User: The target is the cyclin-dependent kinases regulatory subunit from Alveolata: MPHYPDEIEYSEKYVDDRFEYRHVLLPKAVAKDMYKLTGAKRLLEEDEWRNLGVTQSRGWAHYEIHRPEPHILLFRRLLGTDPQTGKVPDAKVADAAAGAGRQ

The starting design is a 94-residue minibinder: SIPGMEEYGLEKDGHKIYLYKIEDEYYIFAQLGKIIVLIEFDKNGEIVKTSSKKFAKILKKFLKKIAKLFEEKKPKELEKILEEIYKELKKASQ

A model of the two together, with the target as the first chain:
């Protein structure tokens, strides 16, 4: 039986060696709008899930459909993503920042 | 609504735990108040992804057995392991 929260619910983040992840649970009415938009057959673009009411920092991608309950949106972004720009800092910038912090 | 999906659930004291199997993919969904736990794992009990390292670590000992019980079509044993999972998650959530 699908689980639908009363409000959009956001998980804690979890990580592997390349990505950080989060999932977001949509209420039933919002899930219905998502089904109307995509049929749960394709991933949501950033503007699409923001228009559904999902509020989170930049760089997150809806990267996989959670097959048992597609209204549980699976998000990931690369480790080191700047939450304000949604981009990974330039390797040269990262080296400068790391050098400053090592001393 | 996915063809061939198998589901076993426990709802107790306003908490929910569900085990799913779709083809060779296995899932745990749990809601304990505001705590949401999602675990995807394979038939060998290896975790593919999870929403919580803490709860995934606690439940890791059950994962291979869950997959085996689905494969062997053991609904009574799946119900028993749901109760065990509930106890572990409830204890860990306090």

How does it sit on the target?

Model: Every structure and binding effect here is computed rather than measured. The binder lays a sheet against the target's strands and loops. Binder I2, M5, Y20, I22 and Y27 gather around the target's H66–E69 loop, where binder E23 and E25 form salt bridges with R67. Binder F29 rests on target H3 and I72, binder I36 and L38 cover target H23, and binder K49 pairs with target E64.

User: What does E23→W do in the binder?

Model: The predicted effect is negative. Loop residue E23 pairs with target R67, and the mutant has no reliable pose. Tryptophan removes the complementary charge and adds bulk, either of which could be responsible.

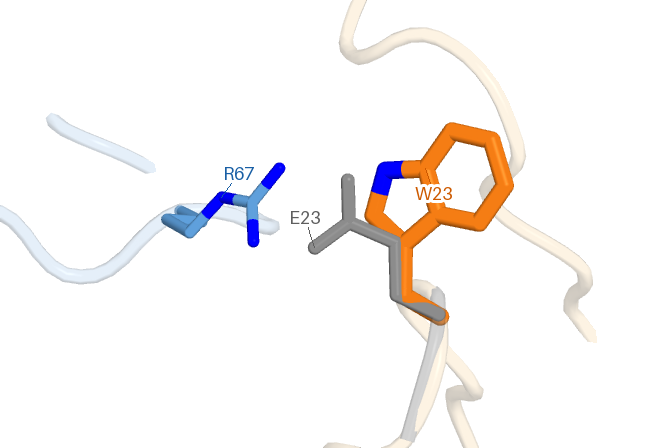
E23→W overlaid on the parent's pose near target R67, with the old side chain gray, the new one orange and the target's residues blue. Throughout, dashed lines are the polar contacts of just the one model drawn; the text follows the consensus of the predictions, so the two can differ.

User: And Q31→N?

Model: It is predicted to be harmless. On strand 3, Q31 hydrogen-bonds to target H3, while the shorter asparagine only grazes target E9. That bond seems dispensable here, but without a gain the parent sequence stays.

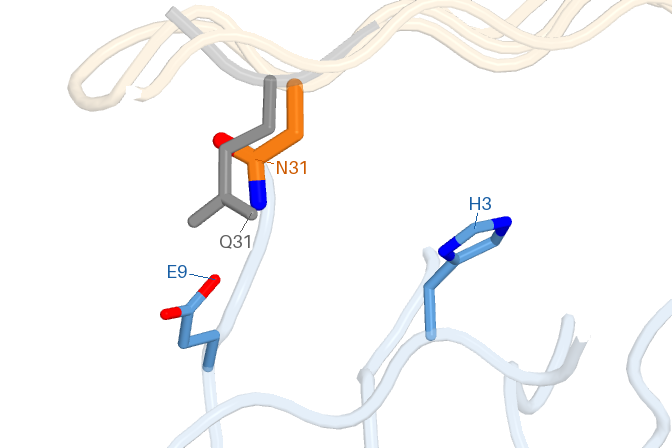
Q31→N beside target H3 and E9.

User: What about Y20→M with I22→Q?

Model: This mutant comes out behind in the prediction. Both strand 2 residues lie against target P68, and Y20 also hydrogen-bonds to target E69. No dependable pose emerges, perhaps because the tyrosine's ring and hydroxyl are gone, perhaps because glutamine is too polar.

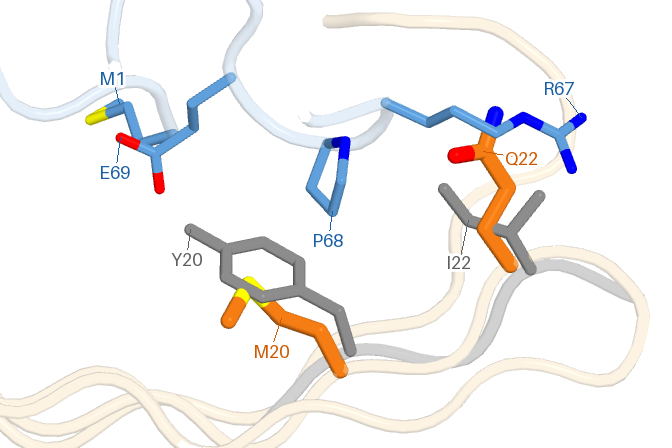
Y20→M and I22→Q overlaid on the parent's pose, near target R67, P68 and E69.

User: Y27→L with S52→Y?

Model: The pair is predicted to diminish binding. Y27 on strand 3 covers target H66 and P68, while loop residue S52 just brushes target Y14. The mutant's placement is uncertain, so losing one ring cannot be separated from adding another.

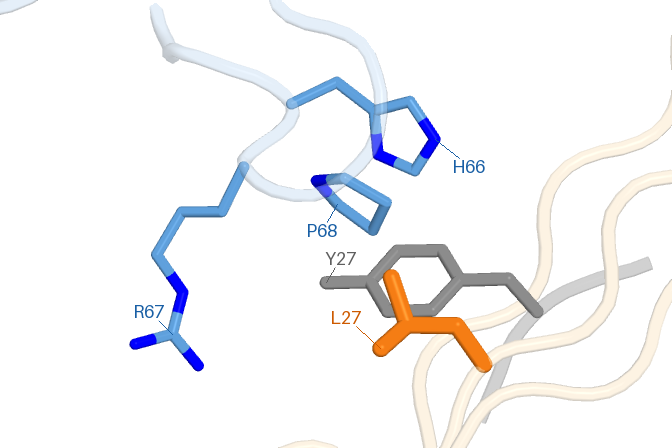
Y27→L beside target H66, R67 and P68.

User: How do M5→Y and I36→D fare?

Model: They are predicted to be harmful. Loop residue M5 touches target P68, and I36 on strand 4 sits against target H23 and L25. Burying a charge beside leucine is plausibly costly, but there is no trustworthy pose, and the tyrosine may contribute.

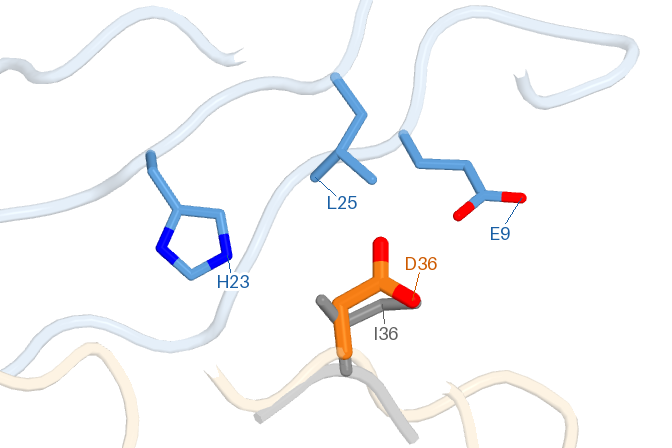
I36→D overlaid on the parent's pose, near target E9, H23 and L25.

User: And M5→E with Y27→F?

Model: This is a poorer predicted binder, with no settled pose. Both original residues contact target P68. Glutamate may suit that nonpolar ring badly, or the hydroxyl of binder Y27 may matter.

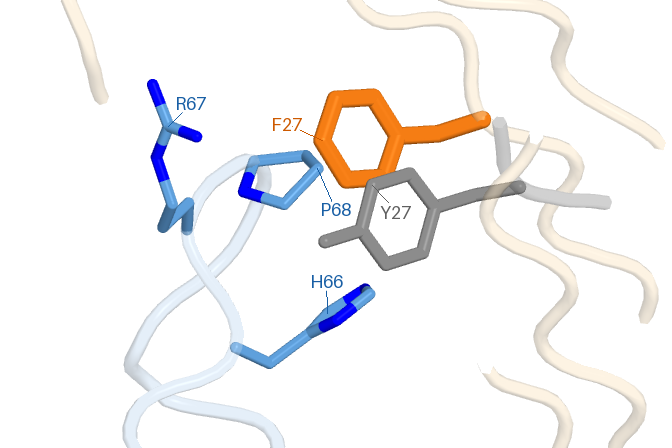
Y27→F beside target H66, R67 and P68.

User: What about K76→E and K91→E?

Model: The predicted effect is neutral. Both sit on helix 2, without lasting target contact before or after, which probably explains why reversing their charges is tolerated. Neither is kept.

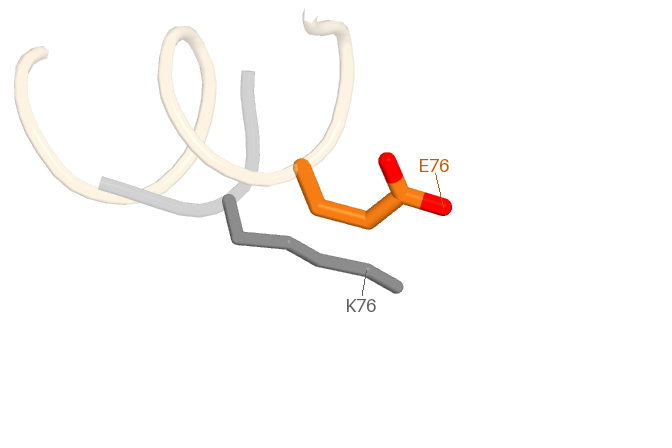
K76→E, with no target residue close enough to draw.

User: E7→D with F29→L?

Model: Together they are predicted to diminish binding. E7 on strand 1 hydrogen-bonds to the backbone of target M1, and F29 on strand 3 meets target H3 and I72. The smaller replacements may fall short of these partners, though the mutant cannot be placed reliably.

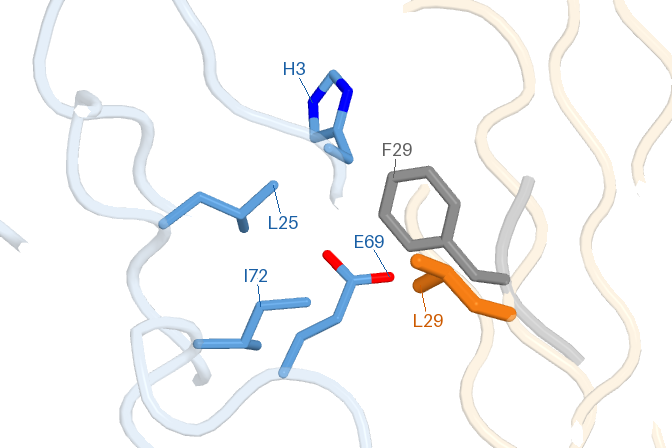
F29→L among target H3, L25, E69 and I72.

User: What happens with Y20→W and E23→H?

Model: The mutant falls behind in the prediction. It gives up the hydroxyl that bonds to target E69 and the charge that pairs with target R67. Either loss could matter, and its pose is unresolved.

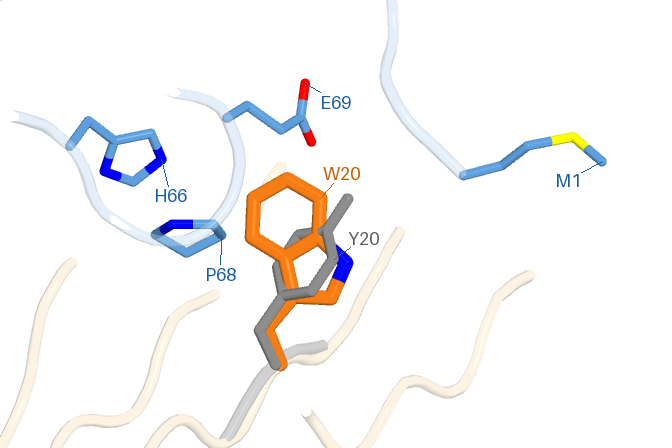
Y20→W overlaid on the parent's pose, near target H66, P68 and E69.

User: And M5→Y with K49→M?

Model: The predicted effect is negative. Methionine cannot keep the salt bridge from strand 5 to target E64, and tyrosine may fit poorly where binder M5 meets target P68. With no convincing pose, the cause remains open.

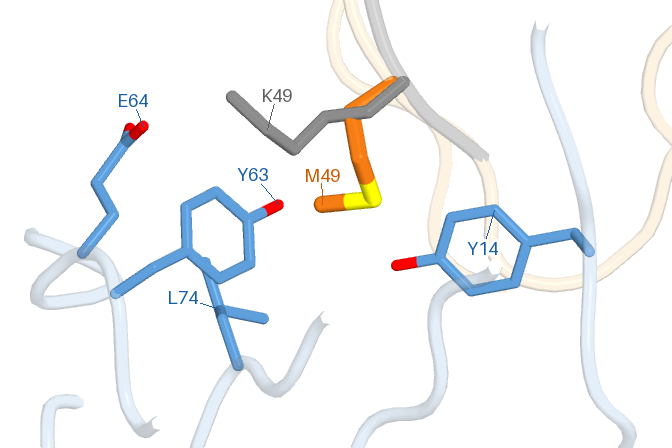
K49→M overlaid on the parent's pose, near target Y14, Y63, E64 and L74.

User: I2→K with I36→L?

Model: These come out level in the prediction. Loop position 2 trades packing against target R67 for a hydrogen bond to the backbone of target P68. Binder L36 keeps target H23 but touches S11 instead of L25. The exchanges may balance, and the starting design remains the parent sequence.

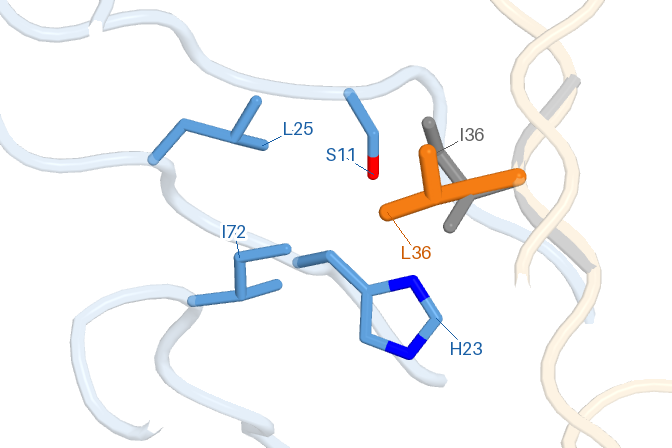
I36→L near target S11, H23, L25 and I72, with the old binder overlaid on the new pose.

User: What does F29→R do?

Model: It is predicted to boost binding greatly. Arginine retains the contact with target I72, hydrogen-bonds to the backbone of target H3 and forms a salt bridge with target E69. Its nonpolar stem and charged tip apparently suit this mixed surface better than a phenyl ring. Binder E7 also gains packing and a hydrogen bond with target H3, and the backbone of binder I36 bonds to target H23. This becomes the parent sequence.

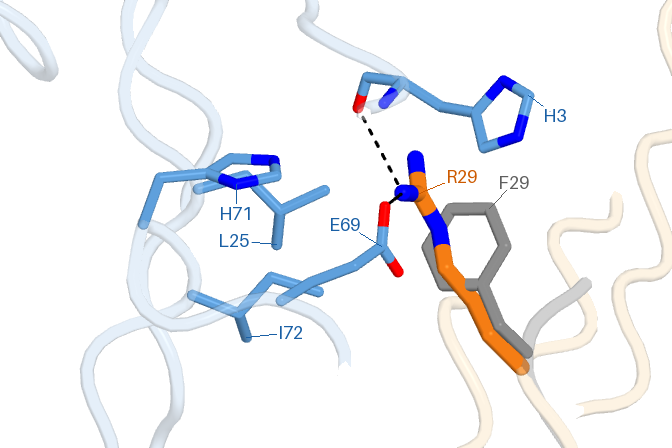
F29→R among target H3, E69, H71 and I72.

User: How about E11→A with Q31→V?

Model: That makes a poorer predicted binder. E11 on strand 1 only skims target H3, whereas Q31 now hydrogen-bonds to target E9. Neither replacement holds a target contact. Binder Y18 gains a hydrogen bond to target H3, apparently too little to compensate.

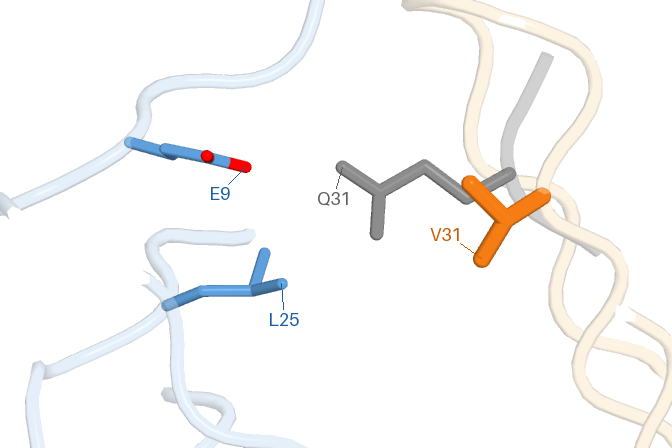
Q31→V beside target E9 and L25.

User: Y18→F with I36→L?

Model: The combination is predicted to be harmful. On strand 2, F18 still lies against target H3. Binder L36 stays on target H23 but loses its backbone hydrogen bond there and its contact with target L25. That may be the cost, although leucine is tolerated alongside I2→K and the missing hydroxyl could also count.

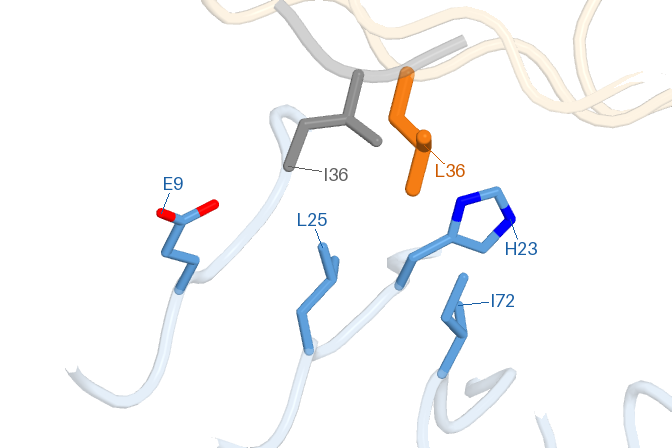
I36→L among target E9, H23, L25 and I72.

User: And I36→V with K76→E?

Model: This mutant comes out ahead in the prediction, and both substitutions join the parent sequence. V36 keeps the backbone bond to target H23 and the contact with target L25, while E76 stays off the interface. Binder Y18 gains a hydrogen bond to target H3, though binder R29 and Q31 let go of target I72 and E9. Valine, compact and well suited to strands, is the likelier contributor, but is not isolated.

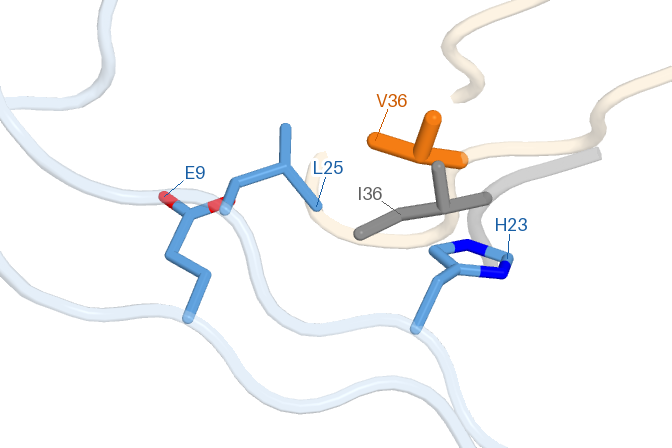
I36→V beside target E9, H23 and L25.

User: What about Y18→Q and K49→R?

Model: They are predicted to diminish binding. R49 preserves the salt bridge to target E64, but Q18 leaves target H3 and scarcely reaches M1. Binder E7 and R29 also lose their hydrogen bonds to target H3, suggesting that the tyrosine helps organize this corner, though arginine may share the blame.

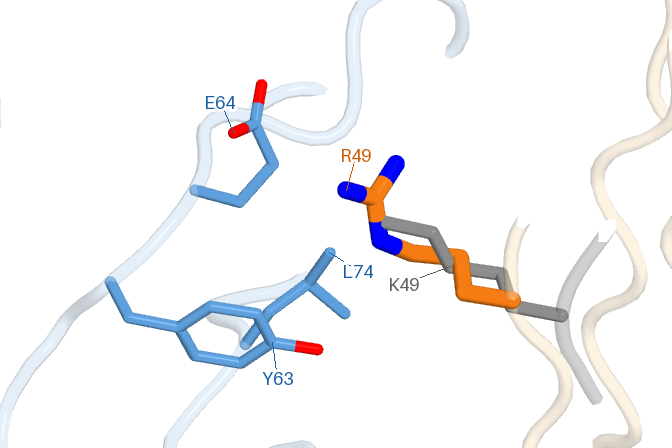
K49→R beside target Y63, E64 and L74.

User: E23→Q with K53→W?

Model: The predicted effect is negative. Q23 loses the salt bridge to target R67, and W53 on helix 1 loses a faint contact with target V15. Other contacts shift both ways: binder K34 gains a backbone bond with target E12, for example, while binder V36 leaves target L25. Lost charge would fit every substitution at binder position 23.

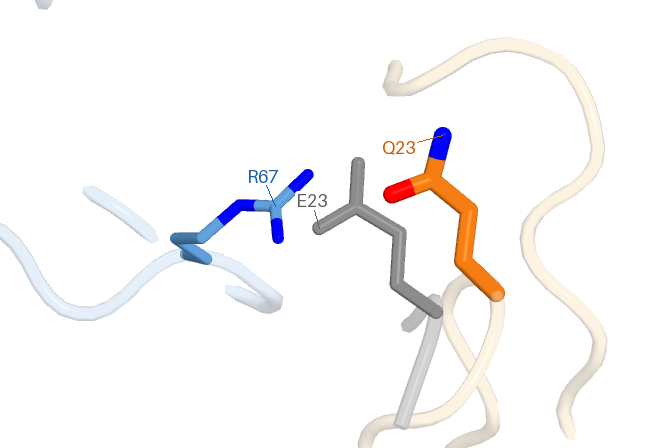
E23→Q beside target R67.

User: And N44→D with E46→A?

Model: The pair is predicted to be helpful and enters the parent sequence. Neither loop position 44 nor position 46 on strand 5 has a persistent target contact, before or after. Binder E7 gains packing against target M1, and binder R29 and Q31 recover target I72 and E9. Meanwhile, binder E25 releases target R67, and binder Y18 loses its hydrogen bond to target H3. These contacts do not clearly explain the gain.

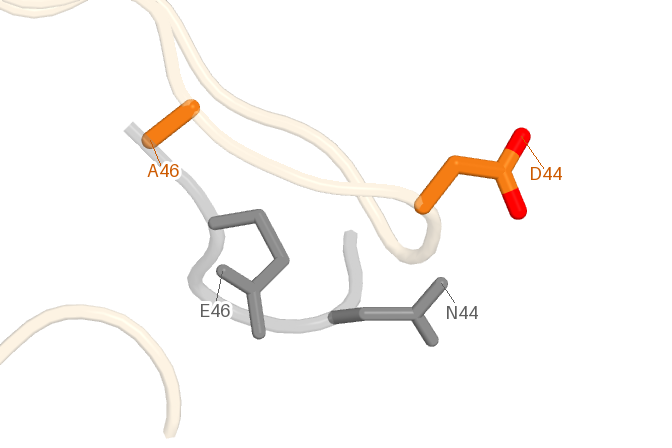
N44→D and E46→A, with no target residue close enough to draw.

User: Which design is best overall?

Model: The one carrying F29→R, I36→V, N44→D, E46→A and K76→E is a far better predicted binder than the start, with a confidently modelled interface: SIPGMEEYGLEKDGHKIYLYKIEDEYYIRAQLGKIVVLIEFDKDGAIVKTSSKKFAKILKKFLKKIAKLFEEKKPEELEKILEEIYKELKKASQ

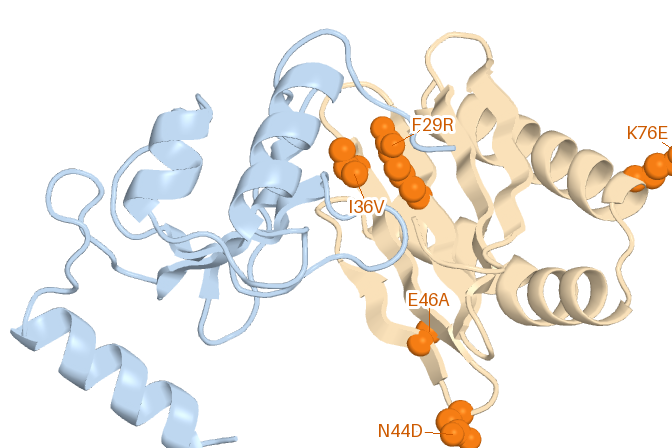
The final complex, with the target pale blue, the binder pale orange and side chains that differ from the start as orange spheres.

User: What does this target want from a binder?

Model: Most clearly, the predictions favor arginine at binder position 29, reaching target E69 and the H3 backbone while lying against I72. They also favor glutamate at position 23, opposite target R67.

The remaining preferences rest largely on paired substitutions. Around target P68, the predictions favor nonpolar or aromatic side chains at binder positions 5, 20, 22 and 27, with Y20 also bonding to target E69. They favor binder E7 and Y18 beside target H3, a small branched hydrophobic residue at position 36 against target H23, and a positive charge at position 49 facing target E64. A polar amide suits position 31, near target E9.

The changes to avoid, on these predictions, are neutralizing binder position 23 or 49, placing acids at position 5 or 36, and stripping the rings from positions 18, 20 and 27.